A binder for this DUF2383 domain-containing protein, from a Gammaproteobacteria bacterium, faces a largely helical surface rich in charged and polar side chains, with only scattered hydrophobic ones. Water already suits the polar groups, so burying them pays only if the binder supplies partners in its place.

Target sequence: MSEKDIDMIERVIHINKDASQFFKAIQQSAESFELKGRMAALYEIHRNIVQNLKMHLTLKENKDQHTLEDELKVAKNDEIFNECFTKLNAQNDHELIGQIEAAEDQCEGMIKNMVKDSEVLKSTKEVIARQMLYLKKSFEYFKSLKSI

Starting minibinder, 93 residues: SRRERIERRIEELKEQIERLEERLEEIAERLEPSETDEAEIIELLMEILSNLNSMLNEPAGEIILDIIGEGLDEQEEYIDILEERVERLERRR

All structures and outcomes here are computed, with no assay behind them. Every substitution is in the binder, and each variant is compared with its parent, the best design so far. The starting design has no reliably modelled position on the target.

## Variant 1

What happens with p.Glu58Gln in a loop and p.Ile81Val in helix 3?

Result: Predicted affinity is about the same, and the parent stays. Removing a charge and trimming a hydrophobic side chain leave the binder without a dependable docking position.

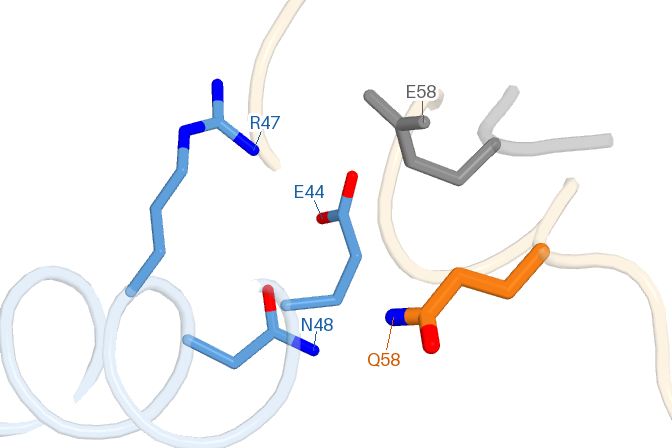
Position p.Glu58Gln is shown near target Glu44, Arg47 and Asn48, with the old side chain gray, the new one orange and target residues blue. Dashes in these pictures mark polar contacts in a single prediction; the discussion ignores those that don't recur across predictions.

## Variant 2

How does p.Leu45Arg in helix 2 fare with p.Tyr78Val in helix 3?

Result: This variant is predicted to bind more weakly and is dropped. It adds a charge and gives up an aromatic ring, but neither design docks convincingly enough for contacts to explain the loss.

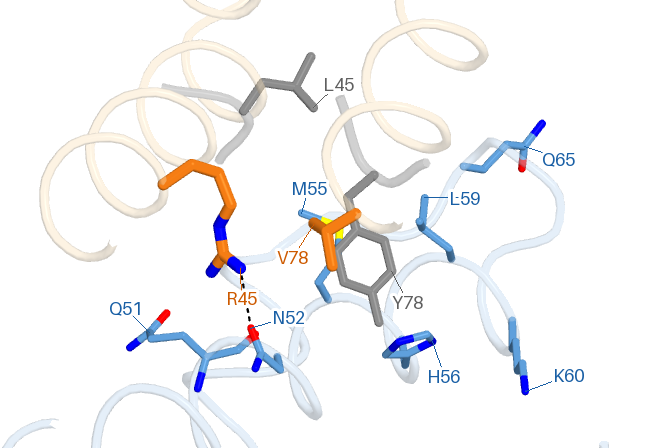
Substitutions p.Tyr78Val and p.Leu45Arg are shown with target residues including Asn52, Met55 and Leu59.

## Variant 3

What if p.Tyr78Val is paired with p.Ile81Lys?

Result: Predicted affinity decreases, so the parent stays. Helix 3 loses hydrophobic surface at both positions, though the docking remains too uncertain to identify lost contacts.

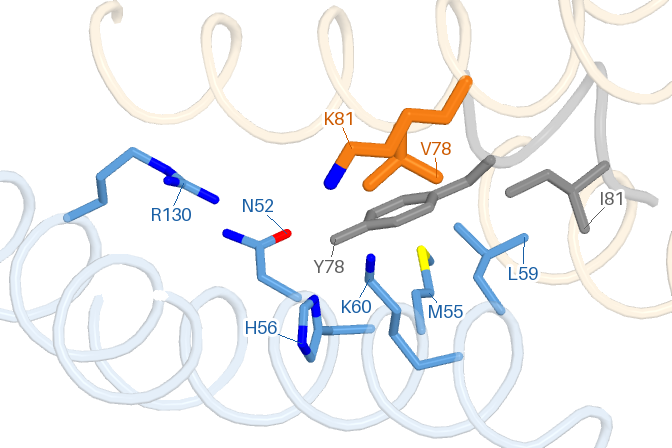
Substitutions p.Tyr78Val and p.Ile81Lys are shown with target residues including Met55, Leu59 and Lys60.

## Variant 4

What does p.Ile81Lys do alone?

Result: It underperforms in silico and is discarded. Position 81 may prefer hydrocarbon to charge, which fits the unchanged outcome of the valine-bearing variant, but no reliable complex confirms this.

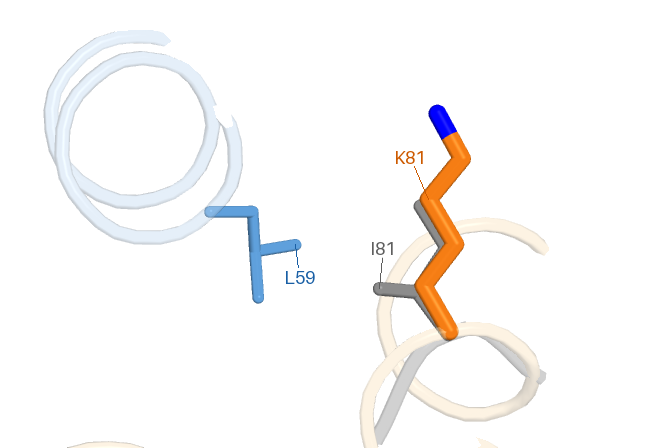
Substitution p.Ile81Lys is shown near target Leu59, with the old binder overlaid on the new pose.

## Variant 5

What comes of p.Glu58Tyr in the loop and p.Arg85Tyr in helix 3?

Result: Predicted binding is essentially unchanged, and the parent remains. Exchanging two charges for aromatic rings still yields no well-defined interface.

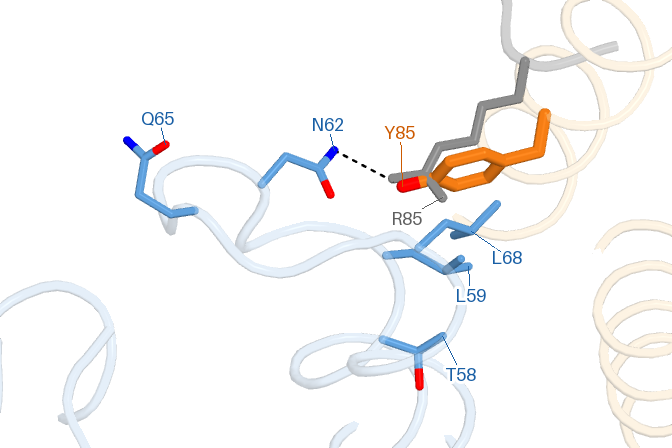
Substitution p.Arg85Tyr is shown with target residues including Thr58, Leu59 and Asn62.

## Variant 6

How do p.Leu52Glu in helix 2 and p.Glu58Asp in the loop perform?

Result: The pair is expected to reduce affinity and is set aside. One substitution introduces an acid and the other shortens one; with both complexes uncertain, the cause is unresolved.

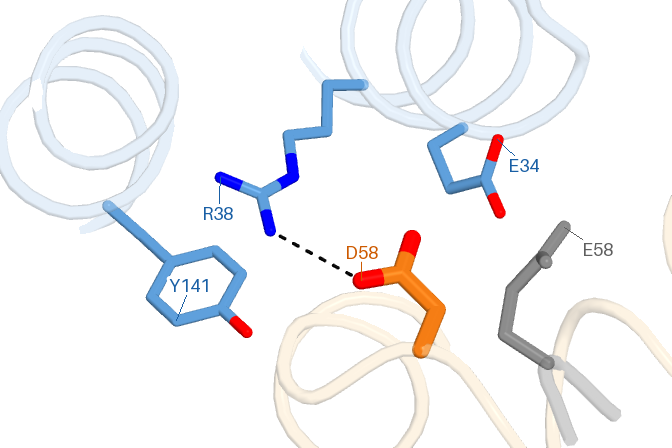
Substitution p.Glu58Asp is shown near target Glu34, Arg38 and Tyr141, with the old binder overlaid on the new pose.

## Variant 7

What follows from p.Glu70Asp and p.Arg92Glu, both in helix 3?

Result: Predicted affinity increases greatly, and this variant becomes the parent. The binder now docks in a defined way. Its Asp70 forms a salt bridge with target Lys137 and a hydrogen bond from its own backbone to target Tyr134, while its Glu92 makes no lasting contact. The shorter acid may suit the spacing to the lysine, but the charge reversal could help indirectly, and neither is tested alone.

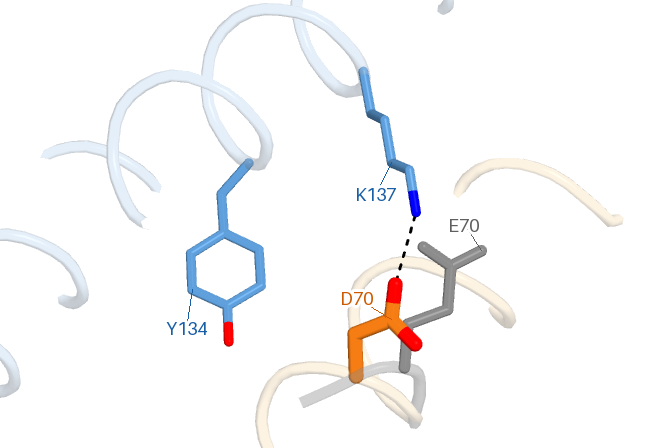
Substitution p.Glu70Asp is shown with target Tyr134 and Lys137.

## Variant 8

What is the effect of p.Asn51His in helix 2 with p.Ile63Leu in helix 3?

Result: The variant is predicted to bind much more weakly and is dropped. Binder His51 keeps the asparagine's packing against target Glu44 and hydrogen bond to target Arg47, and adds packing against that arginine. Binder Leu63, however, only grazes target Tyr141, where isoleucine rested against the ring.

Binder Asp37 also loses its hydrogen bond to target His66, and binder Met55 its packing against target Ile45. Either substitution could have shifted the fit.

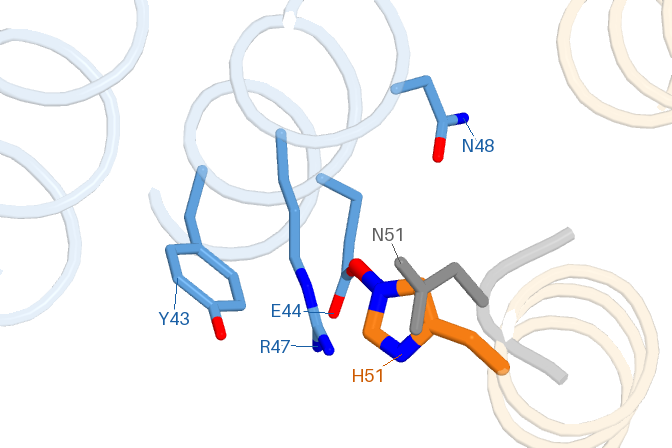
Substitution p.Asn51His is shown with target Tyr43, Glu44, Arg47 and Asn48.

## Variant 9

What about p.Glu40Ile in helix 2 with p.Arg85Leu in helix 3?

Result: Predicted affinity falls sharply, so the parent stays. In the parent, binder Glu40 lies against target Gln65, and binder Arg85 hydrogen-bonds to the backbone of target Thr58. The variant has no reliable docking position. Hydrocarbon side chains may be poor partners for these polar groups, though the two effects cannot be separated.

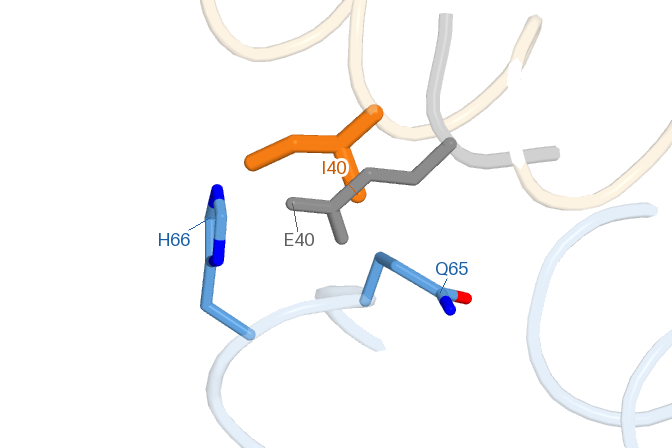
Substitution p.Glu40Ile is shown near target Gln65 and His66, with the variant overlaid on the parent's pose.

## Variant 10

How does helix 2 respond to p.Ile41Thr and p.Leu52Val?

Result: Together they are predicted to weaken binding greatly, and neither is kept. Binder Ile41 packs against target Leu59, whereas the smaller, polar threonine finds no steady partner. Binder position 52 moves from brushing target Asn48 to packing against target Met55.

Other contacts rearrange too: binder Glu40 shifts from target Gln65 to His66, and binder Asp37 loses its hydrogen bond to that histidine. Helix 2 appears to slip, perhaps for want of a hydrophobic anchor.

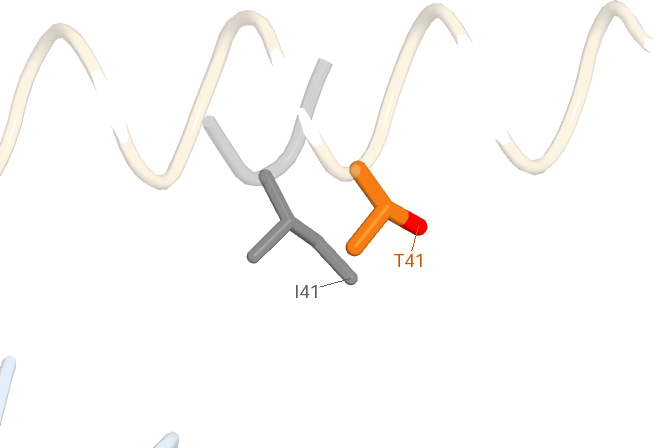
Substitution p.Ile41Thr is shown with the old binder overlaid on the new pose and no target residue close enough to draw.

## Variant 11

What happens when p.Asp37Glu in helix 2 accompanies p.Tyr78Val?

Result: This variant underperforms badly in silico and is discarded. The parent's Asp37 hydrogen-bonds to target His66 but sits near the like-charged target Asp64. Its Tyr78 hydrogen-bonds to the backbone of target Asn52 and packs against target Met55, Leu59 and Lys60. The variant no longer docks reliably, plausibly because valine lacks tyrosine's reach and hydroxyl, although the longer acid may contribute.

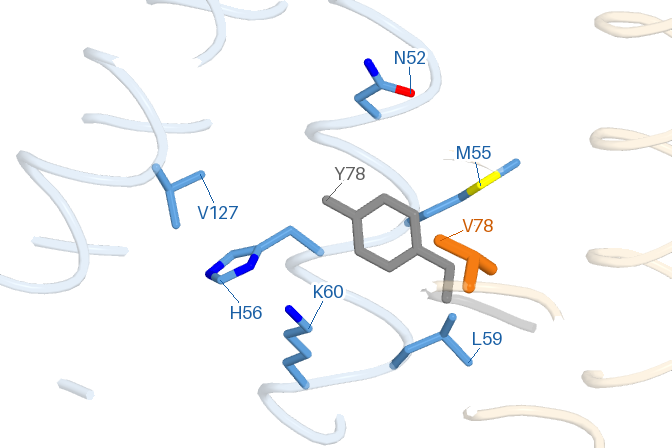
Substitution p.Tyr78Val is shown with target residues including Asn52, Met55, Leu59 and Lys60.

## Variant 12

What does p.Tyr78Leu do by itself?

Result: It is expected to reduce affinity severely, and the parent remains. This one substitution is enough to lose the defined complex. Leucine is hydrophobic, but like valine it offers no broad ring for target Met55, Leu59 and Lys60, and no hydroxyl for the target Asn52 backbone. Either or both may matter.

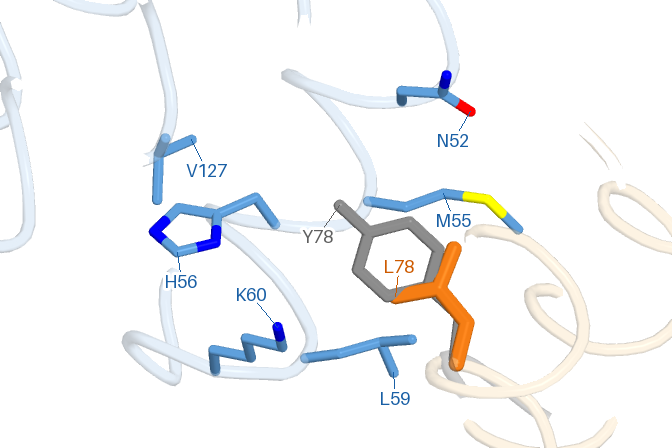
Substitution p.Tyr78Leu is shown with target residues including Asn52, Met55, Leu59 and Lys60.

## Variant 13

How does p.Gly71Phe in helix 3 fare?

Result: It is predicted to bind more tightly and becomes the parent. Glycine scarcely reaches target Tyr134, while phenylalanine packs against target Ile45, Asn48 and Tyr134. The ring probably fills vacant space, and replacing glycine may also steady the helix.

Binder Ile67 gains packing against target Ile45 as binder Met55 loses it, and binder Glu47 gives up a hydrogen bond to target Gln51.

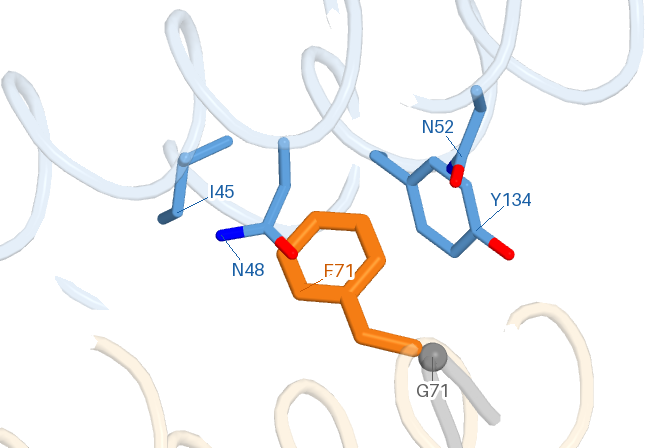
Substitution p.Gly71Phe is shown with target Ile45, Asn48, Asn52 and Tyr134.

## Variant 14

What results from p.Asp37Ser and p.Leu45Met, both in helix 2?

Result: The pair is predicted to strengthen binding, and both are carried forward. Neutral binder Ser37 lightly touches target Asp64, Gln65 and His66, ending the close approach of two acids. Binder Met45 packs against target Met55 as leucine did, and binder Tyr78 gains contact with target His56. Relief of repulsion is a plausible reason, but the flexible methionine may share the credit.

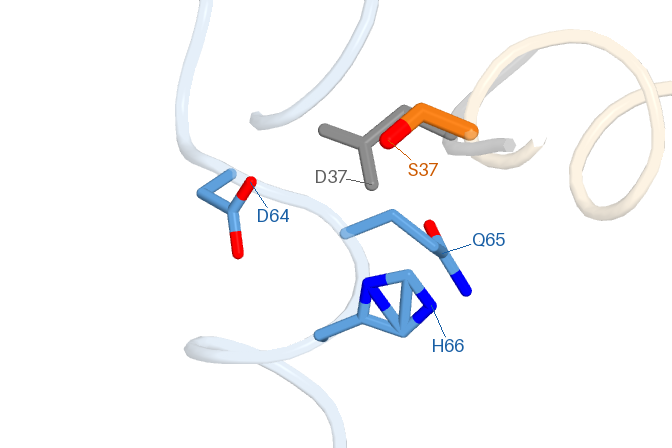
Substitution p.Asp37Ser is shown with target Asp64, Gln65 and His66.

## Variant 15

What do p.Ser37Arg and p.Leu52Arg bring to helix 2?

Result: Predicted affinity decreases steeply, and the parent stays. Binder Ser37's light contacts and binder Leu52's packing against target Asn48 give way to an uncertain complex. Although arginine could in principle pair with target Asp64, one or both long, charged side chains may be hard to accommodate.

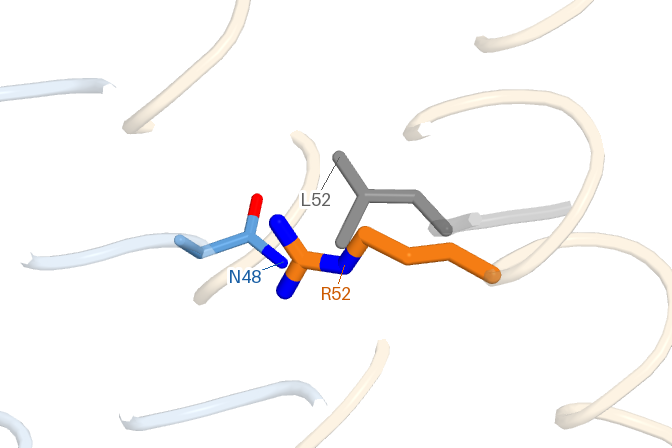
Substitution p.Leu52Arg is shown near target Asn48, with the variant overlaid on the parent's pose.

## What this target wants

The best design is variant 14, which carries p.Asp37Ser, p.Leu45Met, p.Glu70Asp, p.Gly71Phe and p.Arg92Glu. It has a confidently modelled interface and is predicted to bind far more tightly than the start.

Final sequence: SRRERIERRIEELKEQIERLEERLEEIAERLEPSETSEAEIIELMMEILSNLNSMLNEPAGEIILDIIGDFLDEQEEYIDILEERVERLERER

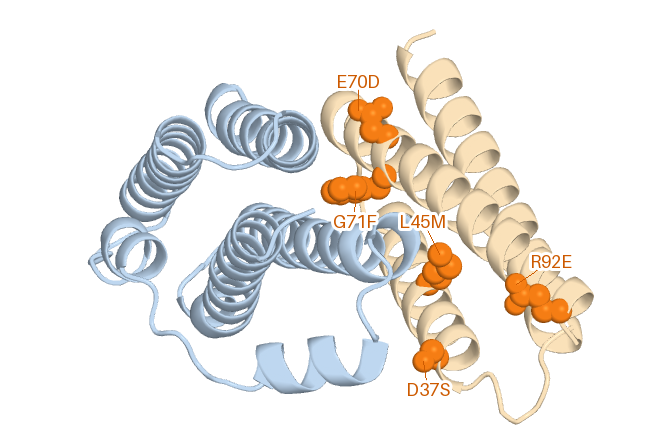
The final complex shows the target in pale blue, the binder in pale orange and side chains that differ from the start as orange spheres.

The predictions favor two aromatic anchors on binder helix 3, each supported by a single substitution: Tyr78 against target Met55, His56, Leu59 and Lys60, and Phe71 against target Ile45, Asn48 and Tyr134. Hydrophobic side chains surround them in the model. Binder Ile41, Leu44, Met45, Ile81 and Leu82 cover target Met55 and Leu59, while binder Ile63 and Ile64 meet target Tyr141.

Polar partners complete the modelled interface. Binder Asp70 pairs with target Lys137, binder Glu74 and Glu77 with target Arg130, and binder Glu47 with target Arg47. Binder Glu40, Asn51 and Arg85 supply hydrogen bonds.

The predictions argue against valine or leucine at binder position 78 and lysine at 81. More tentatively, since these changes come in pairs, they favor a small neutral residue at 37 and disfavor threonine at 41, a charge at 52, and hydrocarbon replacements at 40 and 85.